Binding an exposed strand on an IclR-family regulator

The binder covers an exposed strand and its neighboring loops on the target, an IclR-family transcriptional regulator from Geodermatophilaceae. This surface offers backbone hydrogen bonds amid a mix of nonpolar and charged side chains.

Target: MDAADKALQLVVLLQTTESVSVSEAAAHLDVARSTAHRLLATLRHREFAVQSGDRRYRAGPALRRTVARPRSTSALVELAAPLLRRLRDEVDETVHLVVLDGAEVVFLHSEESRQPLRIGSRAGARLPARHASGGKVLLAALEPAEVDARLGGELTATELAALHEQLAGVRAAGYGLNQGDTEPGISAIGVPVLDDHGVAIAAVSVSVPAMRLPRARLPELTGALRRCAADLTSLAG

Starting 72-residue minibinder: MKIKELTSEEVLELVEKHKDEFDFYFPFENSSSISEEEKEAISKGKLPELSPGVDYAVFKHGGQPLVARRKK

In silico complex, binder last:
């Protein structure tokens, strides 16, 4: 009871404070610093907290996502499918809904372009998140420590540093772009779908044969993607 | 494998010539939209000839398979 009660008090503190140190947590809970450290480590293990580079703890993704959103991917697809059909009709390119699962993205739904030359549906497919345009935006929405936790065992230190540089660019641009990095001849753009707390819960993306994605087309596609994502946020919220 | 690698220009020309009869798409291996026959043809390769009797053909572009499927 005491340990469980203290952990719940700490969860509440993380919801009401931008960040806390171990010493501040200890003071708030009226416990020894070593006890606060163990409680914060437990919360971090379960992703209720993340530790930043300044060694302070902040609310983690498990805390932000547990009660406000549909937990079922089939419920998300039901909401998104009509919006993706409209997006596909607007841009006439193949479009997708993707979610992050560990270090991968899962393609939950696709609507194929009507053009004779097109990207086929990717529904049911999985790709490394760092290689997919939707995956890049979802990884970019995570705290750097969470990216490290998901990918640190797969990448060298040099590769991980390069990924963080790439993700910083994705955050600055507001979209993810893949111009043949993984699939030569195919380009893709992704934007995040946020919940009402600003947490990325999914991404919408468009895949295009590279010959149809000149630079001048990027504003049209990113604009259409952002409108679709905003509509999905409104429906899911 | 005898699958012909096509440039972007060759892809566009092929599509323009046959778009009334064929759809052209870049498949994904685990996609539910790809038939088992098409998955097998992709793995085995097919000659890139599109003629009146052919229901599908496989090409490459940029190292990716490109499938031509006769329209119904």
């Amino acid at each position: 009871m005491d340990a469980a009660d203290k952990a719940l008090q700490l969860v509440v503190l993380l919801q009401t404070t931008e960040s806390v140190s171990v010493s501040e947590a200890a003071a708030h809970l009226d416990v020894a610093r070593s006890t606060a450290h163990r409680l914060l480590a437990t919360l971090r293990h379960r992703e209720f907290a993340v530790q930043s580079g300044d060694r302070r703890y902040r609310a983690g993704p498990a805390l932000r996502r547990t009660v406000a959103r549909p937990r079922s991917t089939s419920a998300l697809v039901e909401l998104a499918a009509p919006l993706l059909r409209r997006l596909r009709d607007e841009v006439d390119e193949t479009v997708h809904l993707v979610v992050l699962d560990g270090a991968e993205v899962v393609f939950l739904h696709s609507e194929e372009s009507r053009q004779p030359l097109r990207i086929g549906s990717r529904a049911g497919a999985r790709l490394p998140a760092r290689h997919a345009s939707g995956g890049k935006v979802l990884l970019a929405a995570l705290e750097p420590a969470e990216v490290d936790a998901r990918l640190g065992g797969e990448l060298t230190a040099t590769e991980l540093a390069a990924l963080h540089e790439q993700l910083a660019g994705v955050r600055a641009a507001g979209y993810g772009l893949n111009q043949g990095d993984t699939e030569p001849g195919i380009s893709a753009i992704g934007v995040p779908v946020l919940d009402d707390h600003g947490v990325a819960i999914a991404a919408v993306s468009v895949s295009v044969p590279a010959m149809r994605l000149p630079r001048a087309r990027l504003p049209e596609l990113t604009g259409a993607l952002r409108r679709c994502a905003a509509d999905l946020t409104s429906l899911a919220g | 494998m005898k699958i012909k690698e096509l440039t972007s220009e060759e892809v566009l020309e092929l599509v323009e010539k046959h778009k009334d009869e064929f759809d052209f798409y870049f498949p994904f291996e685990n996609s539910s939209s790809i038939s088992e026959e098409e998955k097998e043809a992709i793995s085995k390769g097919k000659l890139p000839e599109l003629s009146p009797g052919v229901d599908y053909a496989v090409f490459k572009h940029g190292g990716q398979p490109l499938v031509a499927r006769r329209k119904k």

The binder's Phe24 and Phe26 pair backbone to backbone with the target between Pro116 and Gly120, while its first helix lies against the target's Leu117 and Met211. Throughout, residues numbered above 100 are the target's and the rest are the binder's. Each step alters the parent sequence, meaning the best design so far. All structures and binding effects here are computed, with none measured.

The first step makes Phe22→Leu and Phe24→Ile in the binder's first strand. Phe22 has no lasting target contact, while Phe24 rests on Leu117. Is binding lost? Yes, predicted binding declines, and the parent sequence stays. Leu22 remains out of contact, and Ile24 keeps both the backbone pairing and Leu117, so the contacts do not explain the decline.

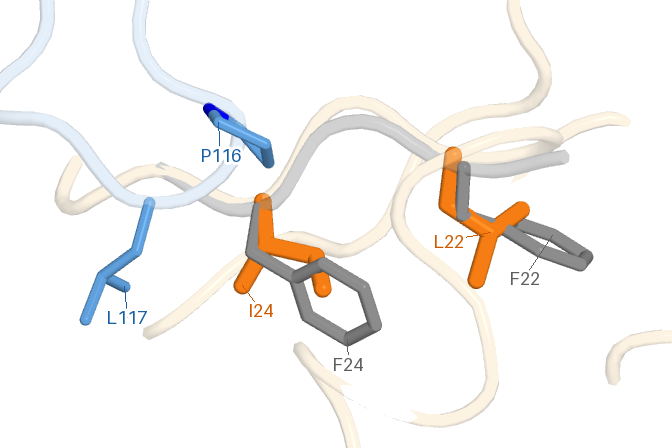
Phe24→Ile and Phe22→Leu, with old side chains gray, new ones orange, and the target's Pro116 and Leu117 blue. Here and below, any dashes link polar atoms that lie close in one sampled model; only those that persist from model to model count as bonds in the text.

Next come Val11→Ala and Lys19→Pro. Val11, in the first helix, meets Leu117 and Met211, and the loop residue Lys19 meets Pro116. True or false: this variant binds less tightly than the parent sequence? True, according to the prediction, and it is dropped. Ala11 only grazes Met211, and Pro19 leaves Pro116. Phe26 gains a backbone hydrogen bond to Arg122 and Leu66 reaches Leu117, but these apparently cannot repay the lost packing.

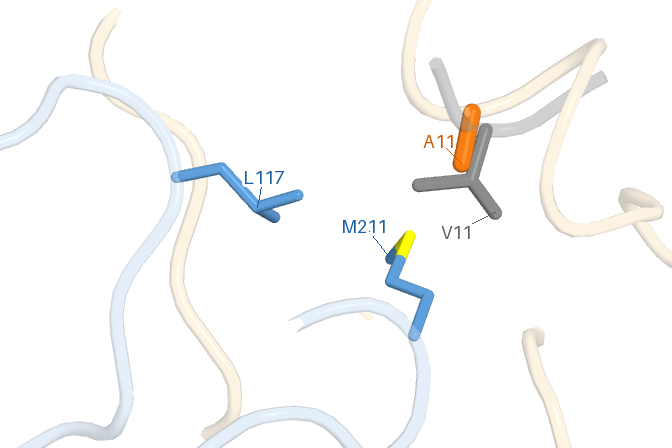
Val11→Ala beside the target's Leu117 and Met211.

Ser8→Tyr, Phe24→Arg and Gly62→Trp arrive together. Ser8 in the helix brushes Met211, Phe24 covers Leu117, and Gly62 in a loop brushes Pro184. Does the combination help, hurt or do neither? It hurts predicted binding greatly and is discarded. No reliable bound arrangement emerges. Placing a charge against nonpolar Leu117 is a plausible cause, though either new ring could also crowd the interface.

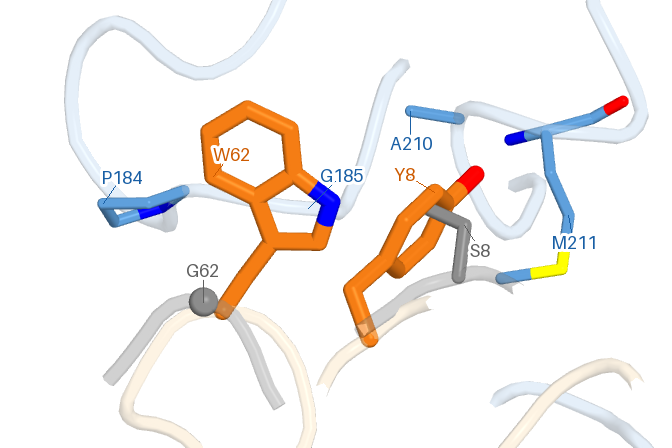
Gly62→Trp and Ser8→Tyr laid onto the parent's pose, near the target's Pro184, Gly185 and Met211.

Take His61→Phe and Gly62→Lys. His61, in the second strand, contacts Met211, while Gly62 scarcely reaches Pro184. True or false: these replacements strengthen binding? True, modelled binding improves, and both enter the parent sequence. Phe61 lies against Gly185 as well as Met211, Lys62 against Pro184 and Gly185, and Val15 now reaches Pro116. A less polar ring and lysine's long carbon chain probably cover this patch better, though their shares cannot be separated.

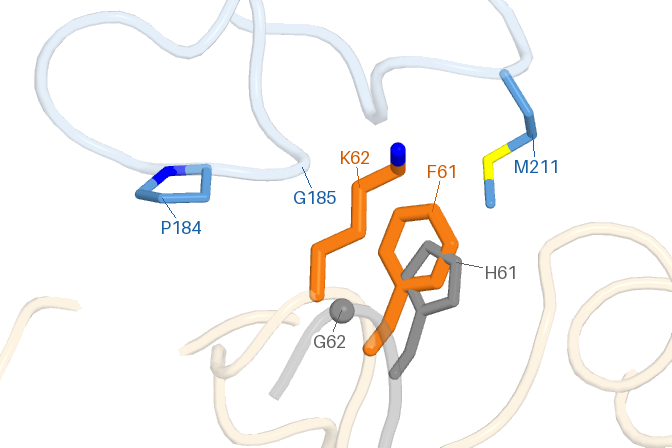
His61→Phe and Gly62→Lys by the target's Pro184, Gly185 and Met211, with the old binder laid onto the new pose.

In this parent sequence, the loop residue Ser31 has no stable contact and Lys62 lies along Pro184 and Gly185. Would Ser31→Met with Lys62→Ile be expected to raise or lower binding? Lower it, most likely, so neither is kept. Met31 finds no partner, Ile62 only skims the target loop, and the binder shifts, parting Val15 from Pro116 and Phe61 from Gly185. Isoleucine, branched close to the backbone, may fit here less easily than a flexible chain.

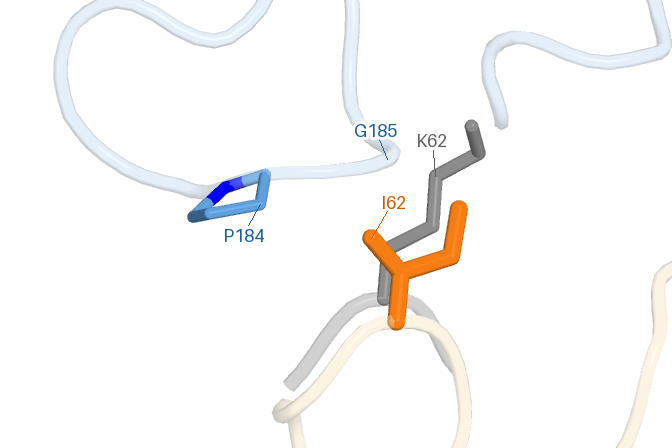
Lys62→Ile beside the target's Pro184 and Gly185.

Now consider Ser8→Val and Asp23→Trp. Ser8 currently sits against Met211, and Asp23 in the first strand forms a salt bridge with Arg118. Is the target held more firmly afterward? No, about as firmly in the prediction, and the parent sequence stands. Val8 retains Met211, though Val11 loses it, and Phe26 gains a backbone hydrogen bond to Arg122. Trp23 spreads over Gln115, Pro116 and Arg118, so broader packing may offset the missing salt bridge.

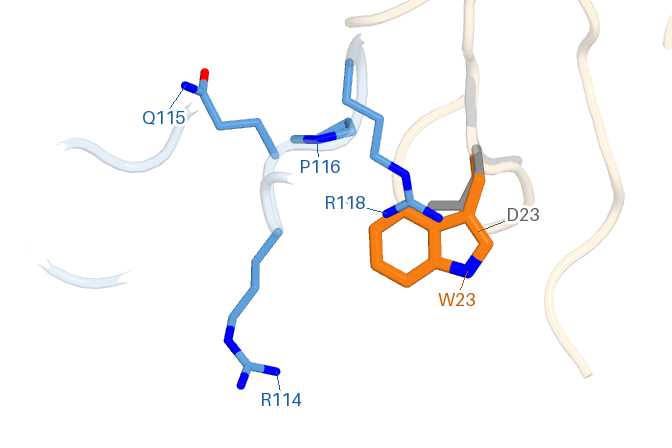
Asp23→Trp with the target's Gln115, Pro116 and Arg118.

Ser32→Pro, Ile34→Leu and Lys62→Glu all fall in loops. Of the old residues, only Lys62 steadily touches the target, at Pro184 and Gly185. Does binding suffer? No, it is predicted to be preserved, with no gain to carry forward. Pro32 grazes Ala123, Leu34 has no lasting contact, and Phe26 again bonds to Arg122. Glu62 keeps lysine's partners despite the reversed charge, suggesting that shape matters more than charge here.

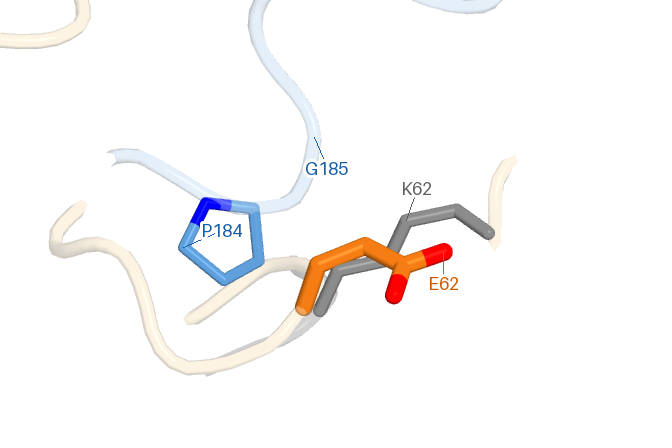
Lys62→Glu beside the target's Pro184 and Gly185.

Asp23→Lys changes the salt-bridge partner of Arg118, and Ile34→Gln changes a residue off the interface. True or false: this variant binds less tightly? False; computed binding is roughly equal, and the parent sequence is retained. Lys23 still lies against Arg118 although both are positive, and the Phe26 bond to Arg122 appears. The salt bridge seems to contribute little, perhaps because water screens the charges.

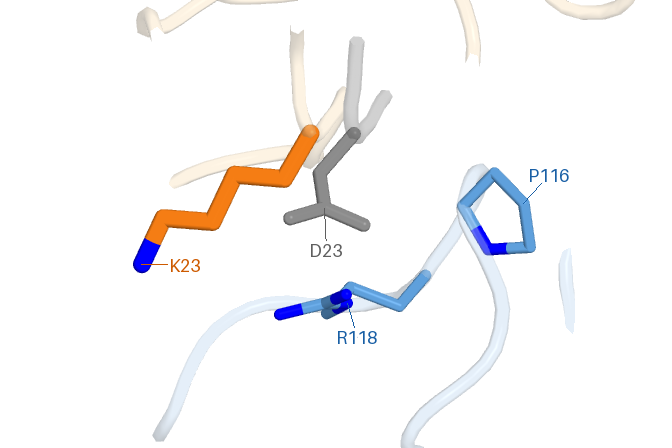
Asp23→Lys near the target's Pro116 and Arg118.

Another step combines Phe24→Asn, Phe26→Trp and Glu36→Gln. Phe24 covers Leu117, Phe26 nestles among Ile119, Ile186 and Pro209, and Glu36 in the second helix has no regular partner. Is this helpful, harmful or neutral? Very harmful to predicted binding, so it is rejected. The binder can no longer be placed with confidence. Asparagine may be too polar for Leu117 and tryptophan too large for the Phe26 site, but neither is tested alone.

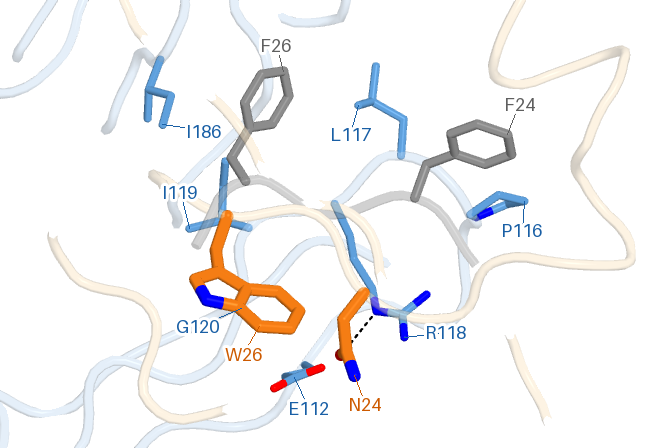
Phe26→Trp and Phe24→Asn among target residues including Leu117, Ile119 and Ile186.

Consider Ser8→Ala, Asp23→Tyr and Tyr25→Ser. Ser8 touches Met211, while Asp23 and Tyr25, on the same face of their strand, both touch Arg118. True or false: binding strengthens? True, predicted binding improves, and all three join the parent sequence. Ala8 keeps Met211, Tyr23 covers Pro116 and Arg118, and Ser25 hydrogen-bonds to the backbone of Gly120. Phe26 adds Leu117 and the bond to Arg122, and Ser33 meets Gly120. Moving the ring from position 25 to 23 may let the strands settle together, while alanine generally suits a helix.

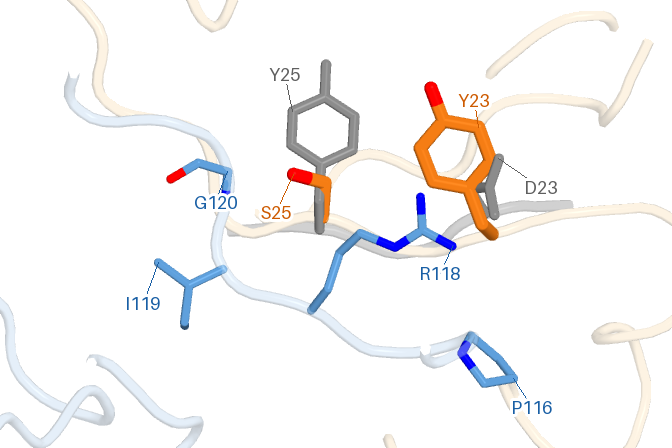
Asp23→Tyr and Tyr25→Ser along the target's Pro116, Arg118 and Gly120.

Ile34→Leu and Leu47→Ala alter loop residues with no persistent target contact. Should we expect binding to rise or fall? It is predicted to rise, by a large margin, and this becomes the parent sequence. Neither new residue steadily touches the target. Ser31 and Ser33 even lose hydrogen bonds to Ser121, and Ser33 leaves Gly120, so the contacts offer no explanation. An effect on the binder's own fold is possible.

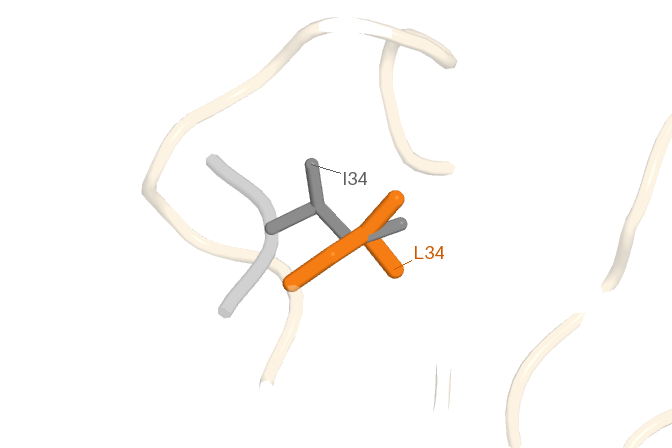
Ile34→Leu, with no target residue near enough to draw.

The next replacements are Ala8→Phe, Tyr23→Glu and Ser25→Tyr. Ala8 touches Met211, Tyr23 covers Pro116 and Arg118, and Ser25 bonds to Gly120. Does the variant hold the target more firmly? No, far less firmly by computation, and it is set aside. Phe8 meets Met211, Glu23 forms a salt bridge with Arg118, and Tyr25 leans on that arginine. The cost may lie in giving up Tyr23's packing and Ser25's hydrogen bond; Val11 also loses Met211, and Phe28 loses Glu183.

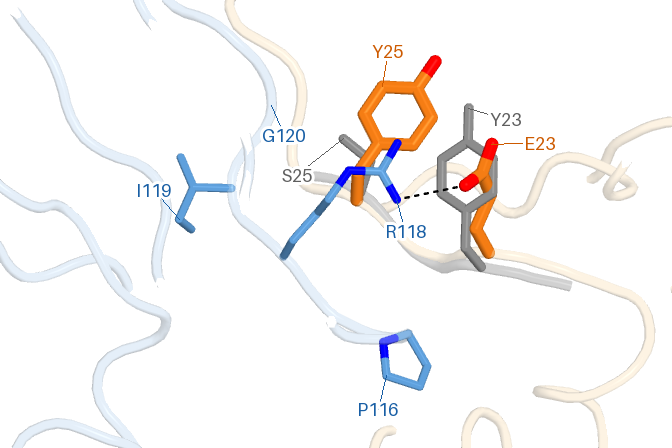
Tyr23→Glu and Ser25→Tyr beside the target's Pro116, Arg118 and Gly120.

Suppose Tyr23→Glu and Ser25→Tyr are made alone, at the same contacts with Pro116, Arg118 and Gly120. Is binding lost relative to the parent sequence? Yes, modelled binding declines, and the pair is dropped. Both new residues again engage Arg118 and Phe28 loses Glu183, but Val11 keeps Met211. The milder decline suggests that Phe8 adds its own penalty in the previous step, perhaps by displacing Val11 from Met211.

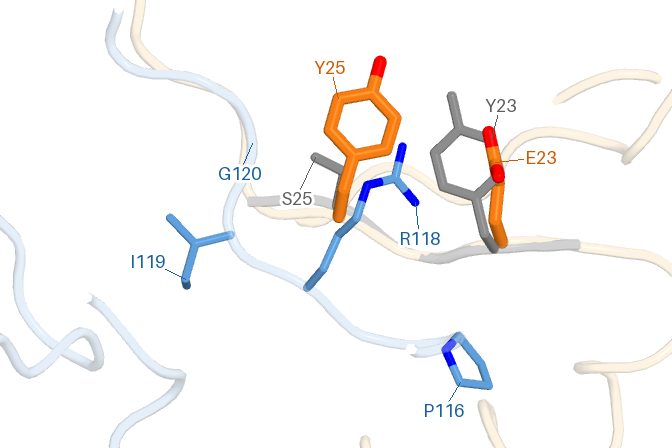
Tyr23→Glu and Ser25→Tyr with the target's Pro116, Arg118, Ile119 and Gly120.

Pro27→Gln changes a loop residue that brushes Arg122 and Glu183, and Phe61→Ile changes the ring against Gly185 and Met211. True or false: this pair strengthens binding? False; predicted binding gets weaker, and the parent sequence stays. Gln27 merely grazes Gly120, and Ile61 has no stable contact. Ser32 gains a hydrogen bond to Ala123, but Val11 loses Met211, Lys62 loses Gly185, and Phe26 loses its bond to Arg122. Isoleucine probably lacks the ring's reach, though removing proline may also loosen the loop.

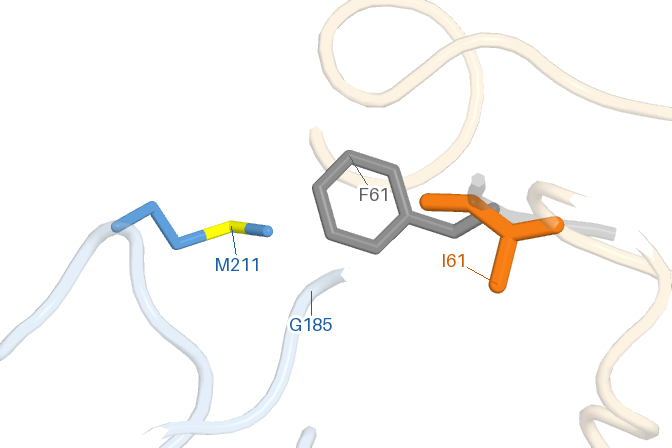
Phe61→Ile near the target's Gly185 and Met211.

Tyr23→Asp and Phe24→Glu replace neighboring rings that together cover Pro116, Leu117 and Arg118. Would they raise or lower binding? The prediction lowers it sharply, and neither is adopted. No dependable complex is found. Earlier parent sequences accommodate Asp23, so suspicion falls mainly on Glu24, whose charge is a poor match for Leu117.

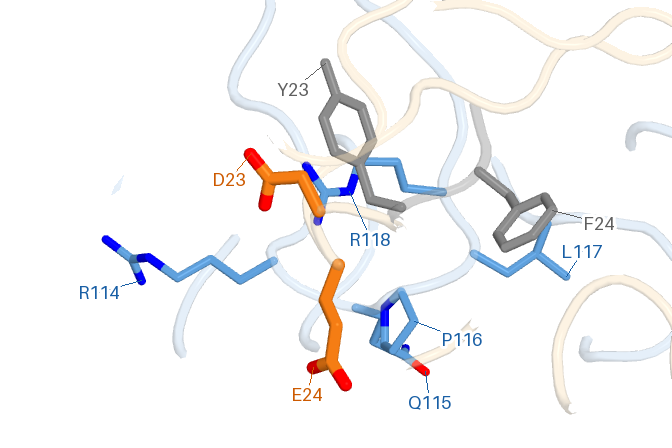
Phe24→Glu and Tyr23→Asp laid onto the parent's pose, by the target's Pro116, Leu117 and Arg118.

Val15→Ile changes a helix residue touching Pro116 and Leu117, and Phe61→Ala changes the partner of Gly185 and Met211. Is the target now bound more firmly? No, much less firmly in the model, and the parent sequence is unchanged. Ile15 keeps only Leu117, and Ala61 falls out of contact. Val11 loses Leu117 and Met211, and Phe26 loses Ile186, although Ser33 picks up Gly120 and Ser121. Removing the ring may unsettle the nonpolar cluster, with the larger Ile15 possibly contributing.

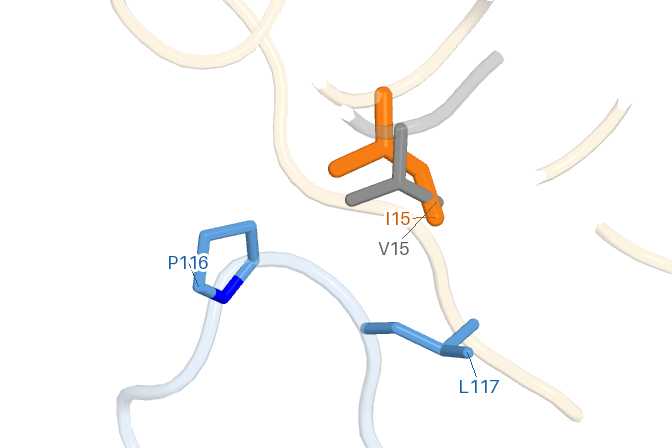
Val15→Ile beside the target's Pro116 and Leu117.

The best design overall carries Ser8→Ala, Asp23→Tyr, Tyr25→Ser, Ile34→Leu, Leu47→Ala, His61→Phe and Gly62→Lys. It is predicted to bind far better than the start, with a confidently modelled interface.

Final sequence: MKIKELTAEEVLELVEKHKDEFYFSFPFENSSSLSEEEKEAISKGKAPELSPGVDYAVFKFKGQPLVARRKK

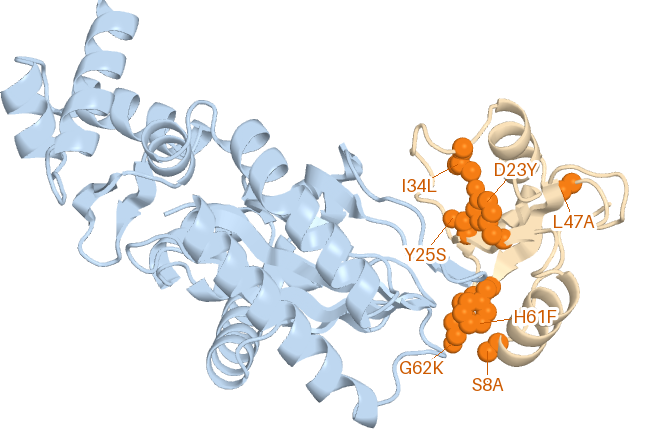
The final complex, with the target pale blue, the binder pale orange, and side chains that differ from the start as orange spheres.

For this target, the predictions favor a binder strand paired with the backbone from Pro116 to Gly120 and surrounded by nonpolar packing. Phe24 covers Leu117, Phe26 reaches Leu117, Ile119, Ile186 and Pro209, and Phe28, never varied, lies against Arg122, Ala125, Leu127 and Glu183. On the strand's other face, tyrosine at 23 with a small hydrogen-bonding serine at 25 is preferred to an acid at 23 with tyrosine at 25. A salt bridge to Arg118 appears dispensable.

Around Leu117 and Met211, the predictions favor a small residue at 8, valines at 11 and 15, and phenylalanine at 61, with a flexible chain of either charge at 62 along Pro184 and Gly185. Leu34 and Ala47 are favored together, for reasons the contacts do not reveal. Although each was tried only alongside other replacements, the changes they argue against are polar or charged residues at 24, a larger ring at 8 or 26, smaller side chains at 11 or 61, and isoleucine at 24 or 62.